User: The target is the gliding motility lipoprotein GldH from Porphyromonas sp., possibly just one domain of it.

Target sequence: MTFLSACQFLGSSATSWTMIEVDAQTFAQGKKISELILVEQGHRSYKIDLLVLHNNDTEQMSAKLDLAVESIQGKEIYHTTVPIVFAEKPGLWQKFGLVSHEVNVRLANPIYIDNPGLYRFSFAQSKAKGIQGITLIGFKLQE

Starting nanobody: QVQLQESGGGLVQAGGSLRLSCAASGNTSGINIRGWYRQAPGKEREFVAAITRNGRTAYADSVKGRFTISRDNAKNTVYLQMNSLKPEDTAVYYCASSLNDYWGQGTQVTVSS

Predicted complex (target, then binder):
């Protein structure tokens, strides 16, 4: 059994990472993926950190993802387009035999959340189609 | 799919207490968050309380210190203990989970002065 971390002991405002496994084929075809999270404290802004895992099927050097956040009642409170940079050149990862690659992004615009509650974070490909090989999307809210 | 069933509502005098239950059935293995929302006549549905799988809780400002959310994992049930009830707590109370967008039938809570 893993002992609870010191962050939980301190009662800090940091939110744990949320990880969404992604079916790369249906996501490349435009399927939206989402997850509900609990925001424990309102009346504040949160920075958003994003983690994207992709495999060697990703041929583009960059892409844009749409992130939308809505309350569980259906009110959209935040929408942004996130630029993702995979590589400076296509196929570079295959030369090293790696099969899973990690991209980390801090979003430029924080999200203001007025009320504690359940919020749905949804990710989709921005207008462009065919970004292959995305296998996981993670995100974290940080005060 | 997951089915959610609310119970425990009723009529109570101001200052009284009620305990709501939300039982979950079906495949509950993916539920990370469970909670309560409420809707008074003519108003939008509003957040009341939620609890995560690892026991973290959140409350609407209007209920902090009066309401306590808890869970019994063996029974797949979440409870809302409502103390010091006020007439403005009168509403239909709905339970929610992280896996469902569906709202159940709810349970009526009526607080008389």
């Amino acid at each position: 059994m893993t002992f609870l971390s010191a962050c939980q002991f301190l009662g800090s405002s940091a939110t744990s990472w949320t990880m969404i496994e992604v079916d790369a084929q249906t996501f490349a075809q435009g399927k939206k993926i989402s997850e509900l999270i609990l925001v424990e404290q309102g009346h504040r802004s949160y920075k958003i950190d994003l983690l994207v895992l992709h495999n060697n099927d990703t041929e583009q050097m960059s892409a844009k993802l749409d992130l939308a956040v809505e309350s569980i009642q259906g009110k959209e409170i935040y929408h942004t387009t996130v630029p993702i940079v995979f590589a400076e050149k296509p196929g570079l990862w295959q030369k090293f035999g790696l099969v899973s690659h990690e991209v980390n992004v801090r979003l430029a615009n924080p999200i203001y959340i007025d009320n504690p509650g359940l919020y749905r974070f949804s990710f989709a490909q921005s207008k462009a189609k065919g970004i292959q090989g995305i296998t996981l999307i993670g995100f974290k809210l940080q005060e | 799919q997951v089915q959610l069933q609310e119970s425990g509502g009723g009529l109570v005098q101001a200052g009284g207490s009620l305990r709501l239950s939300c039982a979950a059935s079906g495949n509950t293995s993916g539920i990370n968050i469970r909670g309560w929302y409420r809707q008074a006549p003519g108003k939008e549905r509003e957040f009341v309380a939620a609890i995560t799988r690892n026991g973290r809780t959140a409350y609407a400002d209007s209920v902090k210190g009066r309401f306590t959310i808890s869970r019994d994992n063996a029974k797949n049930t979440v409870y809302l203990q409502m103390n010091s009830l006020k007439p403005e707590d009168t509403a239909v109370y709905y339970c929610a989970s992280s896996l469902n967008d569906y709202w159940g039938q709810g349970t009526q809570v009526t607080v008389s002065s």

Reply: Every structure and effect described here comes from a computed prediction of the interface, not from measurement.

User: Numbering each chain sequentially, binder R56 in CDR2 forms a salt bridge with target E40. What does R56L do?

Reply: It is predicted to impair binding severely, so the starting design remains the parent sequence. The mutant has no reliable placement on the target. Leucine cannot pair with a carboxylate, which suggests that the salt bridge is an important anchor.

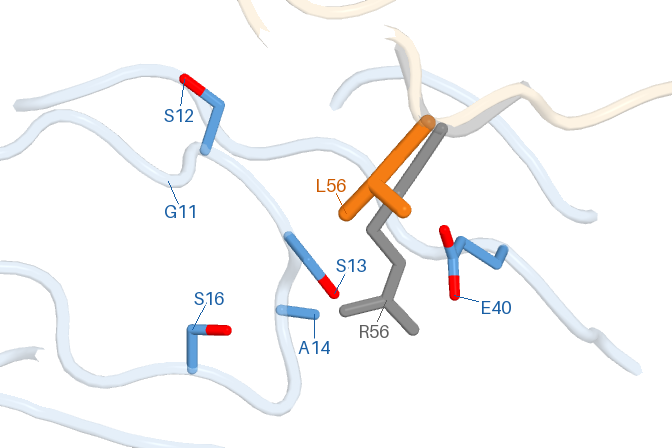
R56L is shown with the old side chain in gray, the new one in orange, and target G11, S12, S13, A14, S16 and E40 in blue. These views use one predicted model apiece and draw its polar contacts as dashes; only those that persist from model to model count as bonds in the text.

User: Binder A58, also in CDR2, rests against target L38 and E40. How does A58M fare?

Reply: The predicted loss is large, and the swap is dropped. No convincing complex emerges, probably because methionine needs more room than this spot offers.

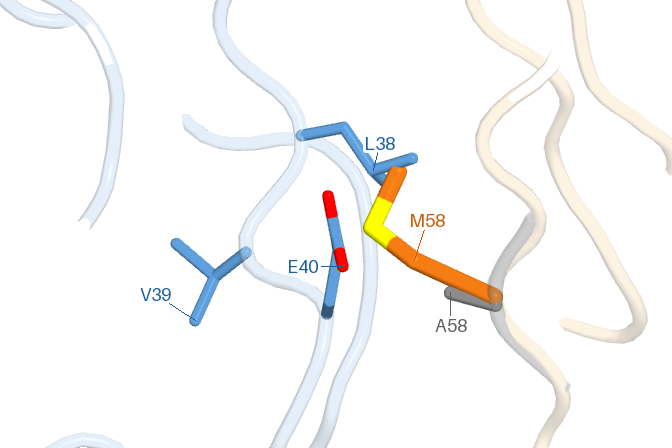
A58M is laid onto the parent's pose beside target L38, V39 and E40.

User: In CDR1, I33 contacts target I37, L38 and L118. What about I33M?

Reply: This mutant is rejected with a large predicted loss. Its position on the target is uncertain. Both residues are hydrophobic, so the patch may need the branched shape of isoleucine, which the longer, more flexible methionine lacks.

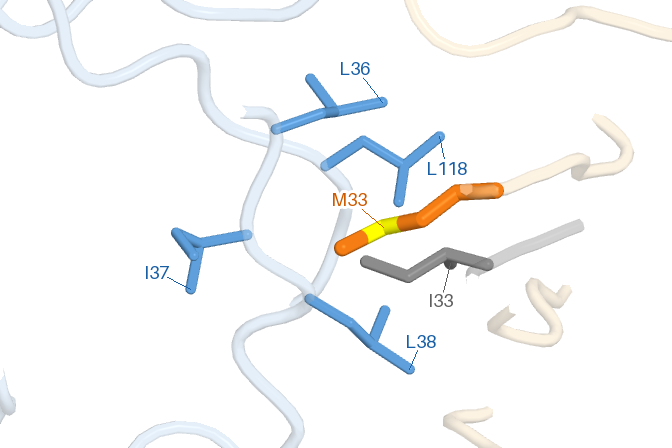
I33M appears with target L36, I37, L38 and L118.

User: Back at binder A58, against target L38 and E40, what happens with A58L?

Reply: Leucine is predicted to impair binding sharply, so alanine stays. As with methionine, the binder cannot be placed with confidence, which fits a space too tight for extra bulk.

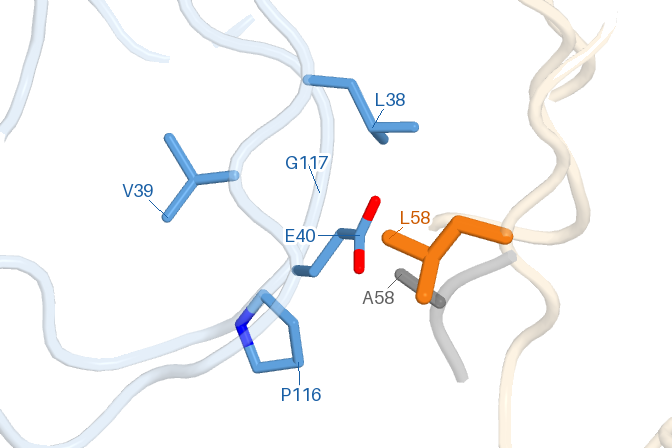
A58L is drawn with target L38, V39, E40, P116 and G117.

User: T57 in CDR2 only grazes target E40. What does T57I bring?

Reply: A predicted gain, and this mutant becomes the parent sequence. I57 still only grazes E40, so the contacts do not explain it. Isoleucine keeps threonine's branching and may steady the strand between binder R56 and A58.

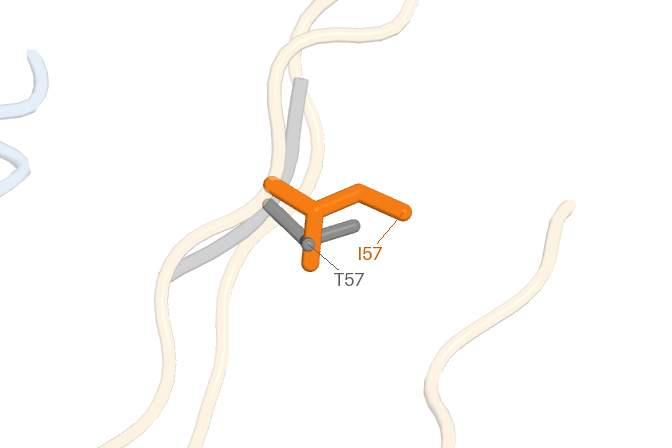
T57I is shown with no target residue near enough to draw.

User: N32 in CDR1 has no consistent contact with the target. How does N32W do?

Reply: It is predicted to impair binding and is not kept. W32 lies against target E35 and hydrogen-bonds to it, but added contacts need not be a net benefit. Partly covering a charged group with a large ring may cost more than it returns.

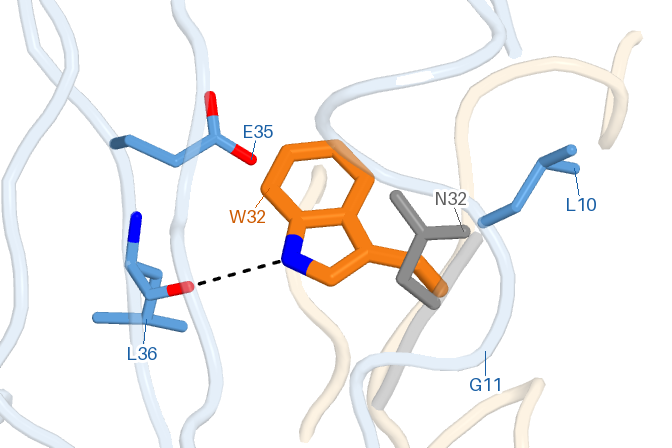
N32W appears with target L10, G11, E35 and L36.

User: S98 in CDR3 sits against target L36. What is the effect of S98Y?

Reply: The result is a predicted loss, so serine stays. Y98 touches target E35 and L36 and hydrogen-bonds to E35. Elsewhere, binder I33 loses target L38, binder Y37 loses its hydrogen bond to the backbone of target L118, and binder W103 loses target I72. The ring probably nudges the binder out of its original fit.

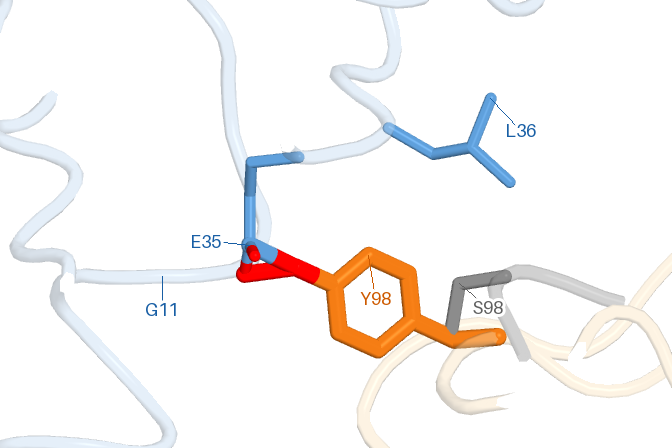
S98Y is drawn with target G11, E35 and L36.

User: R34 in CDR1 makes no lasting target contact. What about R34M?

Reply: This swap is predicted to improve binding greatly, and it joins T57I in the parent sequence. M34 makes no lasting contact either, while binder Y37 stops packing against target L118 and binder S98 against target L36. The contacts therefore do not account for the gain. Perhaps a neutral side chain settles the nanobody's own loops better.

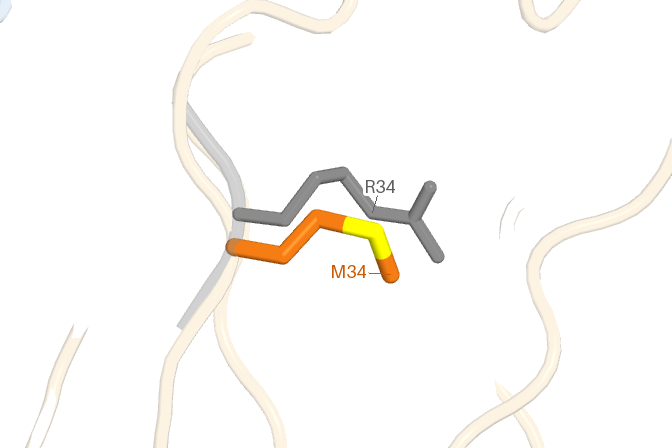
R34M is shown without target residues, as none lies close enough.

User: A50 in CDR2 leans on target L38. How does A50P turn out?

Reply: It brings a large predicted loss and is discarded. No dependable bound arrangement is found. Proline lacks a backbone NH and restricts backbone angles, so it may distort the strand facing L38.

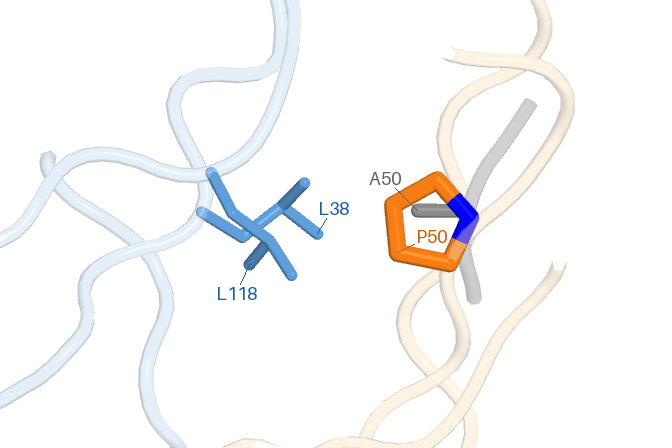
A50P appears with target L38 and L118.

User: A96, at the base of CDR3, just brushes target I72. What does A96V do?

Reply: Valine is predicted to improve binding, so the parent sequence now carries it too. V96 packs against I72, and its added methyl groups likely fill a small hydrophobic gap.

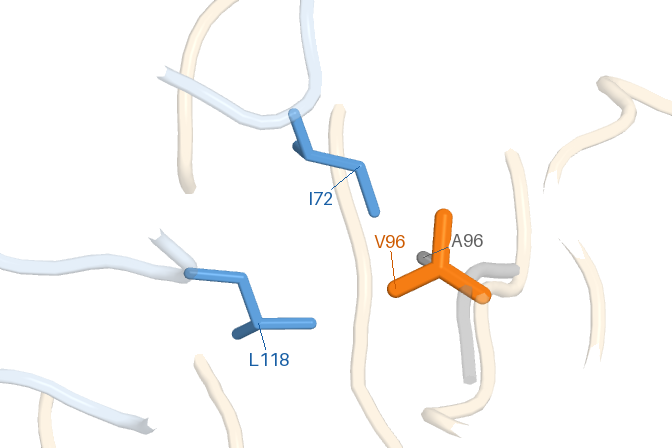
A96V is drawn with target I72 and L118.

User: Binder A58 still lies against target L38 and E40. What happens with A58R?

Reply: A large predicted loss rules it out. Arginine could in principle pair with E40, but the mutant has no trustworthy docked position. Methionine, leucine and arginine all fare alike here, pointing to size as the likely problem.

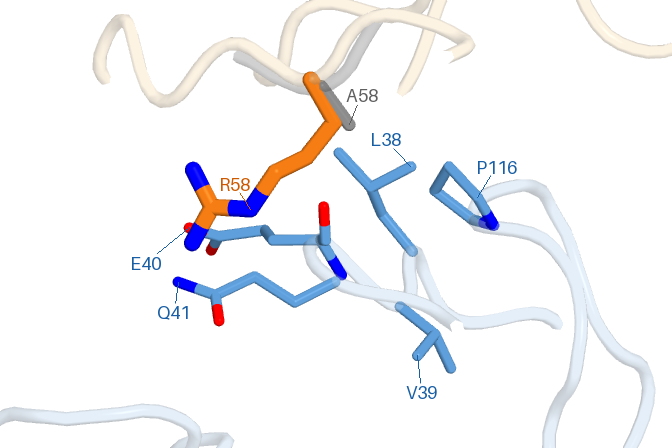
A58R is laid onto the parent's pose beside target L38, V39, E40, Q41 and P116.

User: Binder V96 now contacts target I72. How does V96F compare?

Reply: It is predicted to impair binding, and valine is retained. F96 reaches target L36 and L118 as well as I72, yet the ring may crowd the interface. With valine ahead of both alanine and phenylalanine, this site seems to suit an intermediate size.

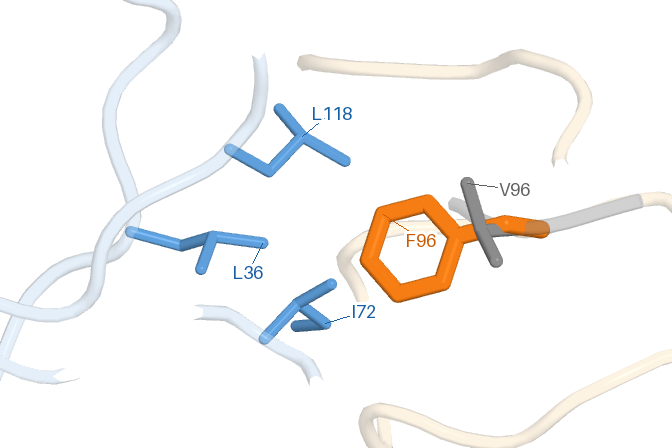
V96F appears with target L36, I72 and L118.

User: S97 in CDR3 makes only glancing contact with target L36. What about S97I?

Reply: Predicted binding is essentially unchanged, and the parent sequence keeps serine. I97 hardly reaches L36 either. Binder V96 picks up a contact with target L118, apparently too little to matter.

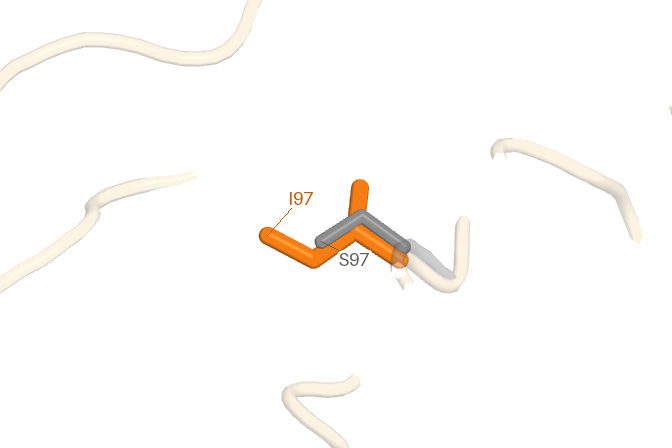
S97I is shown with no target residue within drawing range.

User: Binder I57 skims target E40. What does I57V change?

Reply: It makes no appreciable difference to predicted binding, so I57 stays. V57 skims E40 in the same way. A branched hydrophobic side chain may be what helps relative to threonine, with its exact length mattering little.

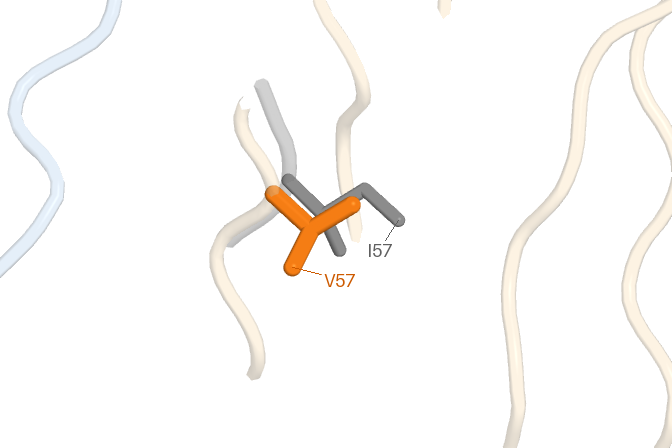
I57V is drawn with no target residue close enough to include.

User: Y59 in CDR2 lightly touches target P116. How does Y59W fare?

Reply: Predicted binding stays about level, and the swap is not carried forward. W59 has the same marginal contact with P116, so the larger ring probably lies mostly outside the interface.

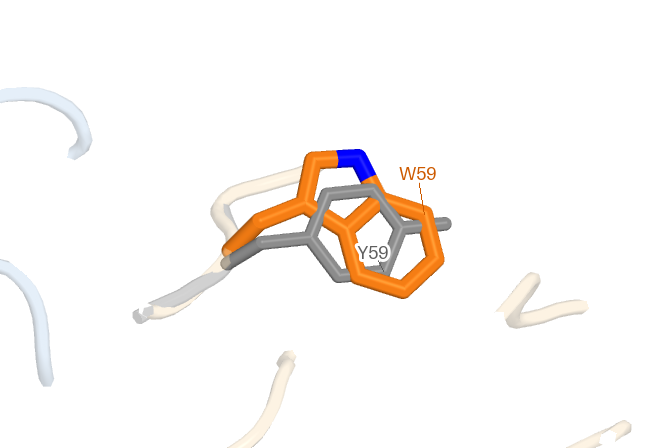
Y59W is shown with no target residue near enough to appear.

User: Which design is best overall, and what does this target want from a binder?

Reply: The best design combines R34M, T57I and A96V, with a large predicted gain over the start and a confidently modelled interface.

Its sequence is: QVQLQESGGGLVQAGGSLRLSCAASGNTSGINIMGWYRQAPGKEREFVAAITRNGRIAYADSVKGRFTISRDNAKNTVYLQMNSLKPEDTAVYYCVSSLNDYWGQGTQVTVSS

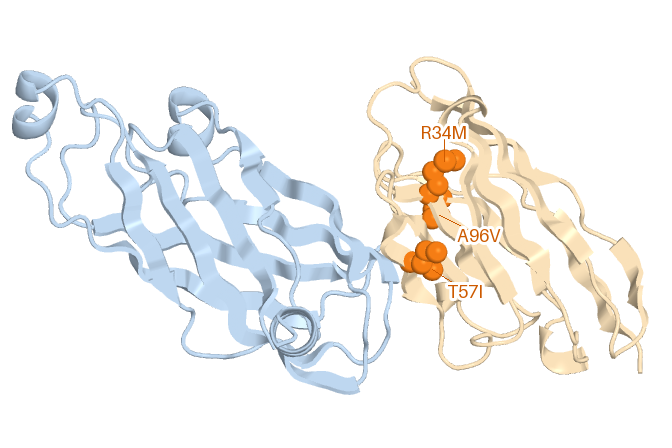
The whole final complex shows the target in pale blue and the binder in pale orange, with side chains that differ from the start as orange spheres.

The predictions favor a close-fitting hydrophobic center built from both CDR and framework residues. Binder I33 covers target I37, L38 and L118, while binder A50, T52 and A58 gather around target L38. Binder Y37, V96 and W103 meet target I72, and binder F47 lies on target P116 and G117.

Polar contacts complete the modelled interface. Binder R56 and D101 form salt bridges with target E40 and R120, respectively. Hydrogen bonds link binder Y37 to the backbone of target L118, the backbone of binder R45 to target Q73, and binder D61 to target H43.

Among the binder positions varied, the predictions favor isoleucine at 33, arginine at 56, alanine at 50 and 58, and a modest hydrophobic side chain such as valine at 96. They also prefer methionine over arginine at 34 and isoleucine or valine at 57, although these make little or no target contact. They disfavor bulk at 58, proline at 50, losing the charge at 56, and large aromatic rings at 32, 96 or 98, even when those rings add contacts.